Side-chain swaps in a minibinder against a Rhizopus PIL1-domain protein

The target was the eisosome component PIL1-domain-containing protein from Rhizopus.

Target sequence: MNFKDLQYSISKLTTQVQSQVARNNPLQNQDTRSLNYWLFQERNELATLRTKAYQQLETNKAFMDWVNDESVKYEQDKEYCIKDIGEALCSLFNKQVELEQCYADEHRLYRRIIKLIRQREQERLDREERRRAIEDRINHLKKTNSNLDRIQEFENELATMQSIDDTAGFKKTMLKEAFYLKLNALQEYAEKITLLAKFGKDLADGFEHPRDRIDIQVMEAMLSIDGWHSERRPTLLLFDENDDNDDAISLASTDIDGQLPVSSGSSGVNQSNTN

Starting binder: MSKKEKDEILEDLTDQAEDLGSDTKDIVDQIDEAKDNGDDSKEAFLKNMLKLAIITLGLIAAAIALIKASN

Co-folded model of the target and the binder:
Amino acid sequence: MNFKDLQYSISKLTTQVQSQVARNNPLQNQDTRSLNYWLFQERNELATLRTKAYQQLETNKAFMDWVNDESVKYEQDKEYCIKDIGEALCSLFNKQVELEQCYADEHRLYRRIIKLIRQREQERLDREERRRAIEDRINHLKKTNSNLDRIQEFENELATMQSIDDTAGFKKTMLKEAFYLKLNALQEYAEKITLLAKFGKDLADGFEHPRDRIDIQVMEAMLSIDGWHSERRPTLLLFDENDDNDDAISLASTDIDGQLPVSSGSSGVNQSNTN
Amino acid sequence: MSKKEKDEILEDLTDQAEDLGSDTKDIVDQIDEAKDNGDDSKEAFLKNMLKLAIITLGLIAAAIALIKASN
């Protein structure tokens, strides 16, 4: 079963509903409508990031199939040693996919923080709706001169509901955390990809190089990328033990066909990794 | 297909279902308002969107069931 094709087909239908409702809905603004649409688009972006990474794995497999065919076809040509270079470049292309998957995983966490903002706003709206309903009931009972004990019960309930509402302060704190997480992930991805590209160009010049030199260059590339150092560490204590299962599953999935790239360096950022 | 890939797809489908479920509730409320206002063209549009949303929710539920059943 190709679940990616199924996911893609369903996403097209959901997008059709969301886009048509947003384009053709003449109703008054719902308090969270634009936030819901933003979160919907962030979900689309996450799914696209993951689909792009998946597609590049397929491209890398196709590249290796061609490399293997080419190496047989030109087996006698000593100066066209495509197999060694092709294998080395493919390992870097697979590392690129790993870095993209790591970026997508951080995008997921970023989106989860925005979902907390939506949850807090819905809680505020629910409190206001309940408050208005109680006020309307009180006004109705007062207008009809009905049941003073009942009015007092409702006024007591209304008084217990009143508190300082700092939803804006919560939103500001969560937005800062979300954007730091996203931008730190973007910086890490960009800097690691720059390293990968620099080493890849050096490898591409190495058609005449002996295999052991090529292997050393790949090892140096992986060590440099995995040894990348961040000066900033987000503290997201809201992510707990389930993160370990996701990481373990991720490592198992990168061990496809027994080809395990430099997976031991996959989580060098934030050694405490809370999610 | 790996467990991580299945979990990522399940999460995405669950998120889509949550969004469509919220839209469905809003659409039903808006249909009732359009009926009260006598706005036949808006009512017809919203009913078509509700139909598409319900079909899509059914497909999501089926997809989740298929993914969870796969081993």
């Amino acid at each position: 079963m190709n679940f990616k094709d199924l996911q893609y087909s369903i996403s097209k239908l959901t997008t059709q509903v969301q886009s048509q409702v947003a384009r053709n809905n003449p109703l008054q603004n719902q308090d969270t409508r634009s936030l819901n649409y933003w979160l919907f688009q962030e979900r689309n972006e996450l799914a696209t990031l993951r689909t792009k990474a998946y597609q590049q794995l397929e491209t890398n497999k196709a590249f290796m199939d061609w490399v293997n065919d080419e190496s047989v076809k030109y087996e006698q040509d000593k100066e066209y040693c495509i197999k060694d270079i092709g294998e080395a470049l493919c390992s870097l292309f697979n590392k690129q996919v790993e870095l993209e998957q790591c970026y997508a995983d951080e995008h997921r966490l970023y989106r989860r923080i925005i979902k907390l903002i939506r949850q807090r706003e819905q809680e505020r709206l629910d409190r206001e709706e309940r408050r208005r309903a109680i006020e309307d009931r009180i006004n109705h009972l007062k207008k009809t001169n009905s049941n003073l004990d009942r009015i007092q019960e409702f006024e007591n309930e209304l008084a217990t509901m009143q508190s300082i509402d700092d939803t804006a302060g919560f939103k500001k704190t969560m937005l800062k955390e979300a954007f730091y997480l996203k931008l730190n992930a973007l910086q890490e991805y960009a800097e690691k990809i720059t390293l990968l590209a620099k080493f890849g160009k050096d490898l591409a010049d190495g058609f005449e190089h002996p295999r052991d030199r090529i292997d050393i260059q790949v090892m140096e590339a992986m060590l440099s990328i995995d040894g990348w150092h961040s000066e900033r560490r987000p503290t997201l204590l809201l992510f707990d033990e389930n993160d370990d299962n996701d990481d373990a599953i991720s490592l198992a999935s990168t061990d496809i066909d027994g080809q395990l790239p430099v997976s031991s360096g996959s989580s060098g950022v934030n050694q405490s990794n809370t999610n | 297909m790996s467990k991580k890939e299945k979990d990522e797809i399940l999460e995405d489908l669950t998120d889509q279902a949550e969004d469509l479920g919220s839209d469905t509730k809003d659409i039903v409320d808006q249909i009732d308002e359009a009926k009260d206002n006598g706005d036949d063209s808006k009512e017809a549009f919203l009913k078509n969107m509700l139909k598409l949303a319900i079909i899509t929710l059914g497909l999501i539920a089926a997809a989740i069931a298929l993914i969870k059943a796969s081993n």

All structures and outcomes here are computed predictions, and none was measured in an experiment.

Round 1 swapped A to I at position 63, in the binder's second helix, where the alanine rested against target L6. Taken on its own, the swap appeared neutral for predicted binding, and the starting design remained the parent, the best design so far and the base for further swaps. The isoleucine touched target I10 as well as L6, suggesting that this greasy patch had room for a larger nonpolar group but little need of one.

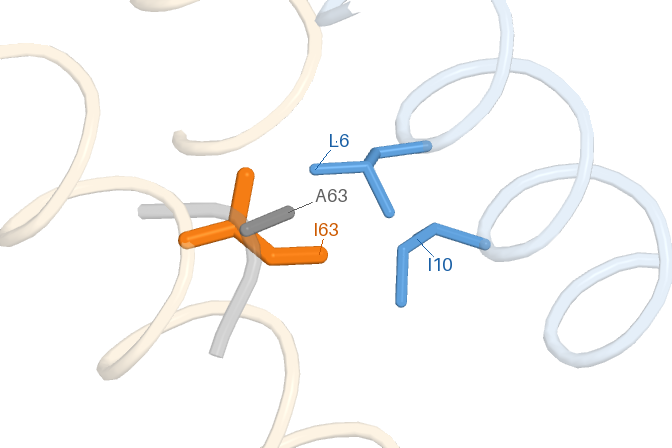
A to I at binder position 63, with the old side chain in gray, the new one in orange and target L6 and I10 in blue. Dashes in these pictures mark polar contacts in a single prediction; the discussion ignores those that don't recur across predictions.

Round 2 swapped Q to N at position 16, in the first helix. The glutamine hydrogen-bonded to target S11 and T14 and lay against both and R43. Following the swap, the target was predicted to be bound worse than by the parent, so the glutamine stayed. The variant could not be placed reliably on the target. Asparagine has the same amide on a side chain one carbon shorter, so it may have fallen short of the two hydroxyls.

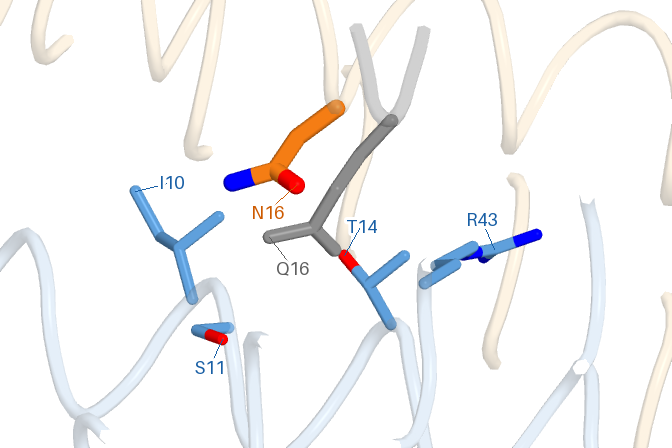
Q to N at binder position 16, with target I10, S11, T14 and R43.

Round 3 swapped A to N at position 63, replacing the alanine beside target L6. The computed effect on binding was negative, and the swap was dropped. The new contacts were uncertain. Since isoleucine had been tolerated, the likelier problem was polarity rather than size: a leucine side chain offers an amide no hydrogen-bond partner.

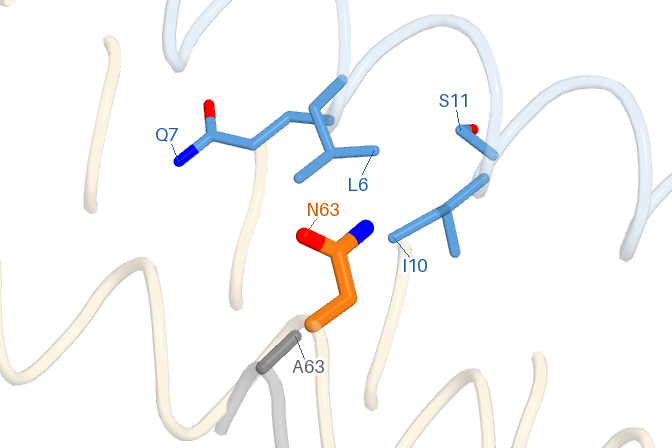
A to N at binder position 63, with target L6, Q7, I10 and S11.

Round 4 swapped D to G at position 15, where the first-helix aspartate formed salt bridges with target R111 and K115. In predicted standing, the variant underperformed the parent, which was retained. No dependable arrangement of the complex emerged. Glycine removes the negative charge and also tends to loosen a helix, and either could have contributed.

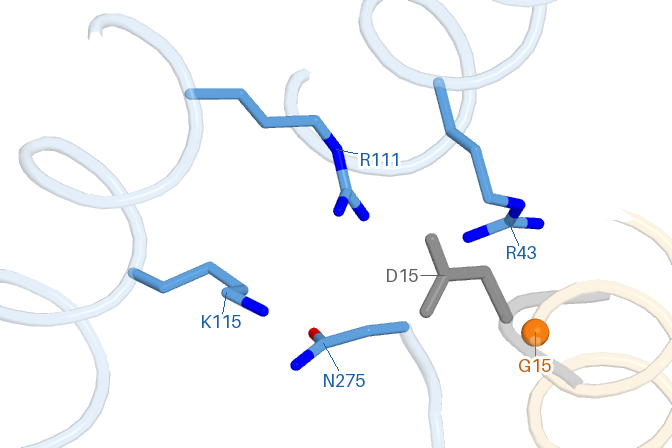
D to G at binder position 15, with target residues including R43, R111 and K115.

Round 5 swapped D to Q at position 15, again replacing the partner of target R111 and K115. The prediction flagged a possible large loss of affinity, and the aspartate was kept. How this variant would sit was unresolved. Glutamine is polar and comfortable in a helix, so the two swaps at this position together pointed to the missing charge as their shared defect.

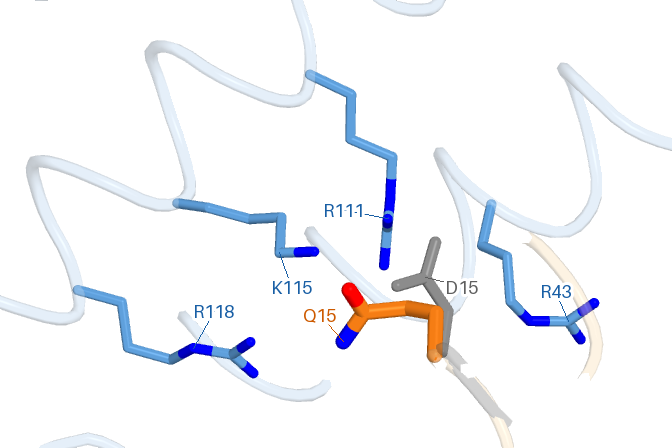
D to Q at binder position 15, overlaid on the parent's pose, with target R43, R111, K115 and R118.

Round 6 combined D to T at position 12 with Q to M at position 30, both in the first helix. Binder D12 hydrogen-bonded to target Q7 and formed a salt bridge with R43, while binder Q30 hydrogen-bonded to target N25 and touched L27. As modelled, the pair made the binder hold the target far worse, and neither swap was carried forward. There was no trustworthy structure to inspect. Losing another acid that faced a basic residue was a plausible cause, but the two swaps were not separated.

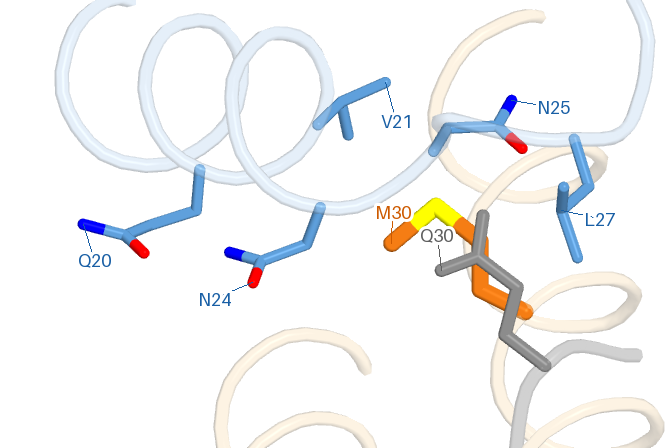
Q to M at binder position 30, with target Q20, V21, N24, N25 and L27.

Round 7 combined Q to I at position 30 with A to I at position 53. The glutamine contacted target N25 and L27, and the second-helix alanine sat against target V17. Taken together, the swaps appeared neutral for predicted binding, and the parent was unchanged. Binder I30 leaned on target N25 without the hydrogen bond, and binder I53 only grazed target V17 and V21. Among other shifts, binder E11 gained a salt bridge to target R112 while binder E8 lost its bridge to target R50, so gains and losses may have cancelled.

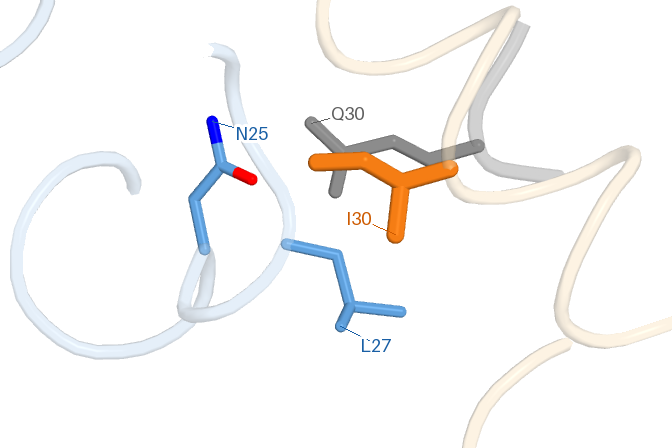
Q to I at binder position 30, with target N25 and L27.

Round 8 swapped L to Q at position 20, where the first-helix leucine nestled against target T14 and V17. After this swap, the target was expected to be bound less well than by the parent, and the leucine stayed. The variant's placement was too uncertain to assign contacts. A polar amide was probably a poor substitute for leucine against the methyl groups of threonine and valine.

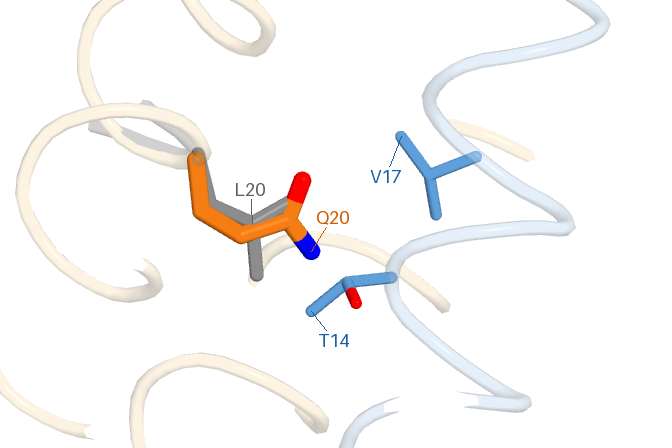
L to Q at binder position 20, with target T14 and V17.

Round 9 swapped S to F at position 22, a first-helix site where the serine had no lasting contact with the target. The effect on predicted binding was strongly positive, and this design became the parent. The phenylalanine lay against target N36, R118 and Q122. Next door, binder D23 gained a hydrogen bond to target N36, and farther off binder E8 gained one to target Y54, although binder Q30 lost touch with target L27. The ring probably covered a surface that serine could not reach. Even polar side chains such as arginine and glutamine offer flat groups and carbon stems for an aromatic ring to rest on.

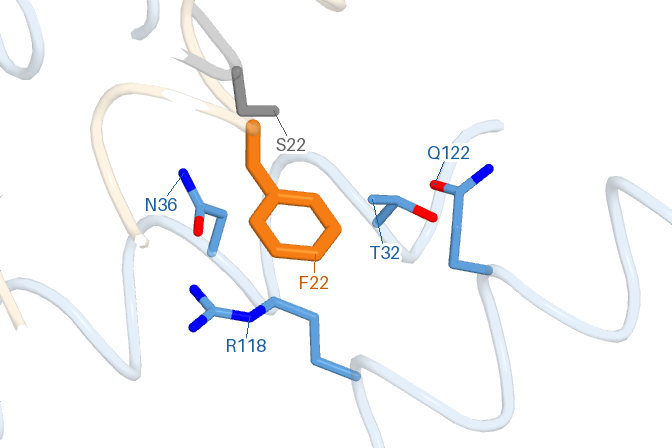
S to F at binder position 22, with target T32, N36, R118 and Q122.

Round 10 combined E to R at position 5 with G to M at position 21, both in the first helix. Binder E5 rested on target Y54, and the glycine had no regular target partner. Set against the new parent, the pair underperformed by a wide computed margin and was discarded. The arginine kept the Y54 contact and hydrogen-bonded to target T51, while the methionine found no consistent partner. Elsewhere, binder D12 lost its hydrogen bond to target Q7, and binder M1 and I9 lost contact with target F3 and K4, respectively. The start of the helix may have become less well seated.

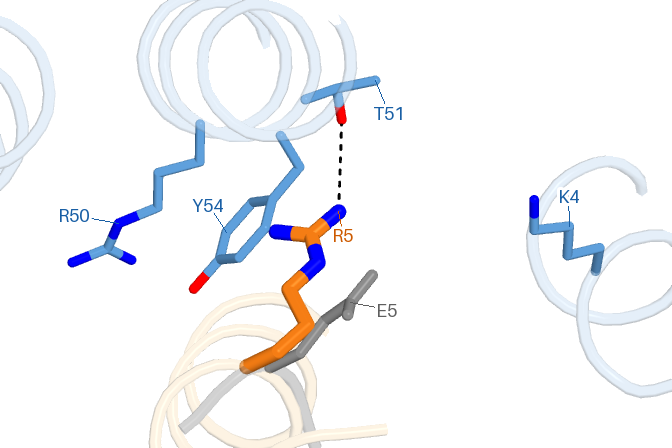
E to R at binder position 5, with target K4, R50, T51 and Y54.

Round 11 swapped E to R at position 5 alone, replacing the glutamate on target Y54. The prediction flagged a possible steep drop in affinity, so the parent stood. The arginine still touched Y54, but binder I9 again parted from target K4, and hydrogen bonds from binder Q16 to target S11 and from binder D23 to target N36 disappeared. The arginine was thus enough to do harm without the methionine. A positive charge near target K4 and R50 may have been repelled, though the direct contacts did not establish this.

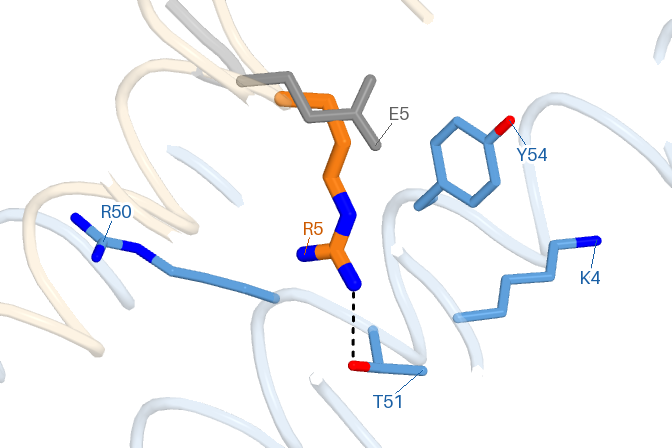
The single swap of E to R at binder position 5, with target K4, R50, T51 and Y54.

Round 12 combined Q to N at position 30 with F to E at position 45. In the current parent, the glutamine hydrogen-bonded to target N25 and lay against N25 and R33, and the second-helix phenylalanine touched target Q20 and N24. The pair was predicted to make the binder hold the target better, and both swaps joined F22 in a new parent. Binder N30 hydrogen-bonded to the backbone of target L27, and binder E45 to target N24. Binder K42 also gained hydrogen bonds to target N24 and the N25 backbone, and binder E33 settled against target L27. This target loop seemed to suit polar partners, but neither swap could be credited alone.

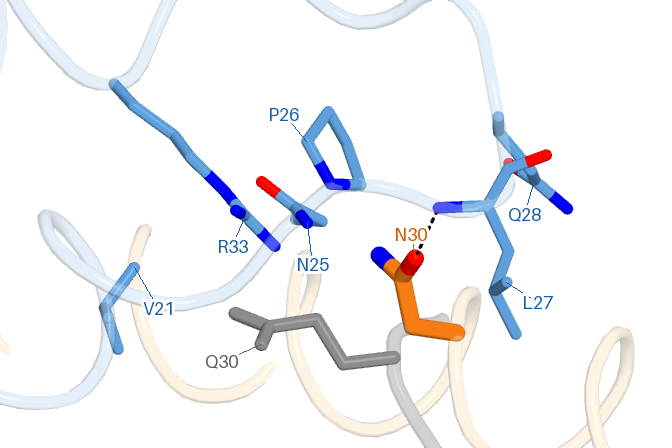
Q to N at binder position 30, with target V21, N25, P26, L27, Q28 and R33.

Round 13 combined N to K at position 37 with M to I at position 49. The first-helix asparagine had no persistent target contact, and the second-helix methionine lay across target Q20 and V21. Taken as a pair, the swaps appeared to leave predicted binding about the same, and they were not adopted. The lysine just brushed target L27, and the isoleucine kept Q20 but lost V21. Both changes in contact were perhaps too marginal to matter.

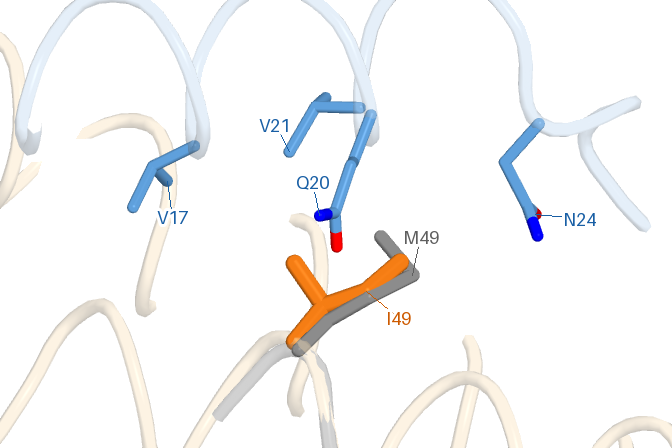
M to I at binder position 49, with target V17, Q20, V21 and N24.

Round 14 combined E to R at position 5 with M to I at position 49, where the old residues touched target Y54 and target Q20 and V21, respectively. Following these swaps, the target was predicted to be bound worse than by the parent, which was kept. The arginine touched Y54 and hydrogen-bonded to target T51, and the isoleucine reached only Q20. Binder E8 lost its salt bridge to target R50, and binder M1 and K6 left target F3. Given the earlier rounds, the arginine was the likelier cause.

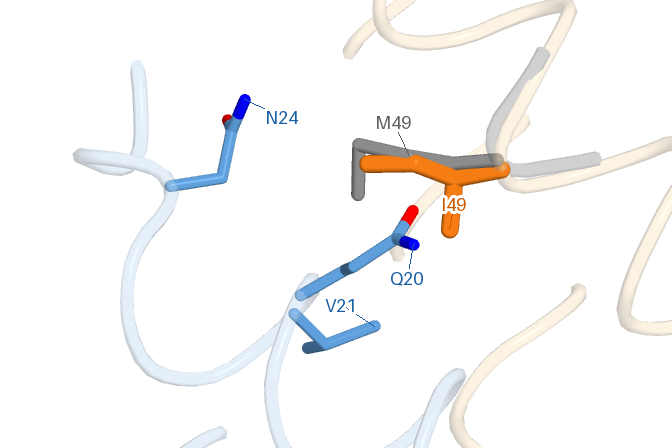
M to I at binder position 49, with target Q20, V21 and N24.

The best design overall came from round 12. It carried S to F at position 22, Q to N at position 30 and F to E at position 45, and was predicted to bind far better than the start, with a confidently modelled interface.

Final binder: MSKKEKDEILEDLTDQAEDLGFDTKDIVDNIDEAKDNGDDSKEAELKNMLKLAIITLGLIAAAIALIKASN

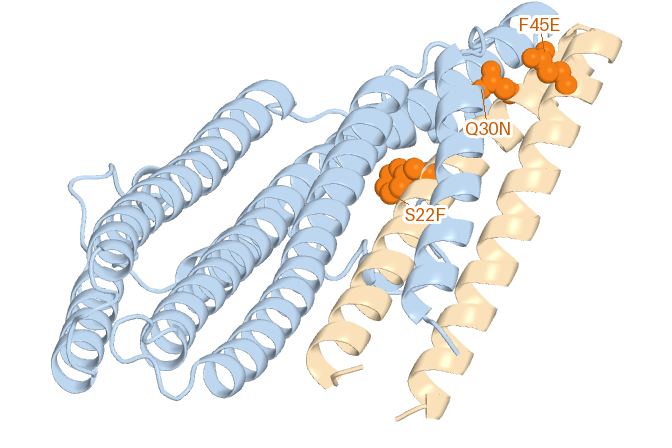
The whole final complex, with the target in pale blue, the binder in pale orange and the side chains that differ from the start as orange spheres.

The predictions favored a first helix that presented acids to the target's basic face: binder E8 and E11 to target R50, binder D12 to target R43 and, most directly tested, binder D15 to target R111 and K115. They also favored glutamine's reach at binder position 16, nonpolar leucine at 20 and an aromatic ring at 22, against target R118 and Q122. The second helix supplied largely nonpolar contacts along target F3, L6, I10 and V17, with alanine or isoleucine serving about equally at binder position 63. Near the target's N24 to L27 loop, the hydrogen-bonding binder residues N30 and E45 were favored as a pair. The binder changes that the predictions argued against were arginine at 5, loss of charge at 15, a shorter amide at 16, polar amides at 20 or 63, and threonine at 12 combined with methionine at 30.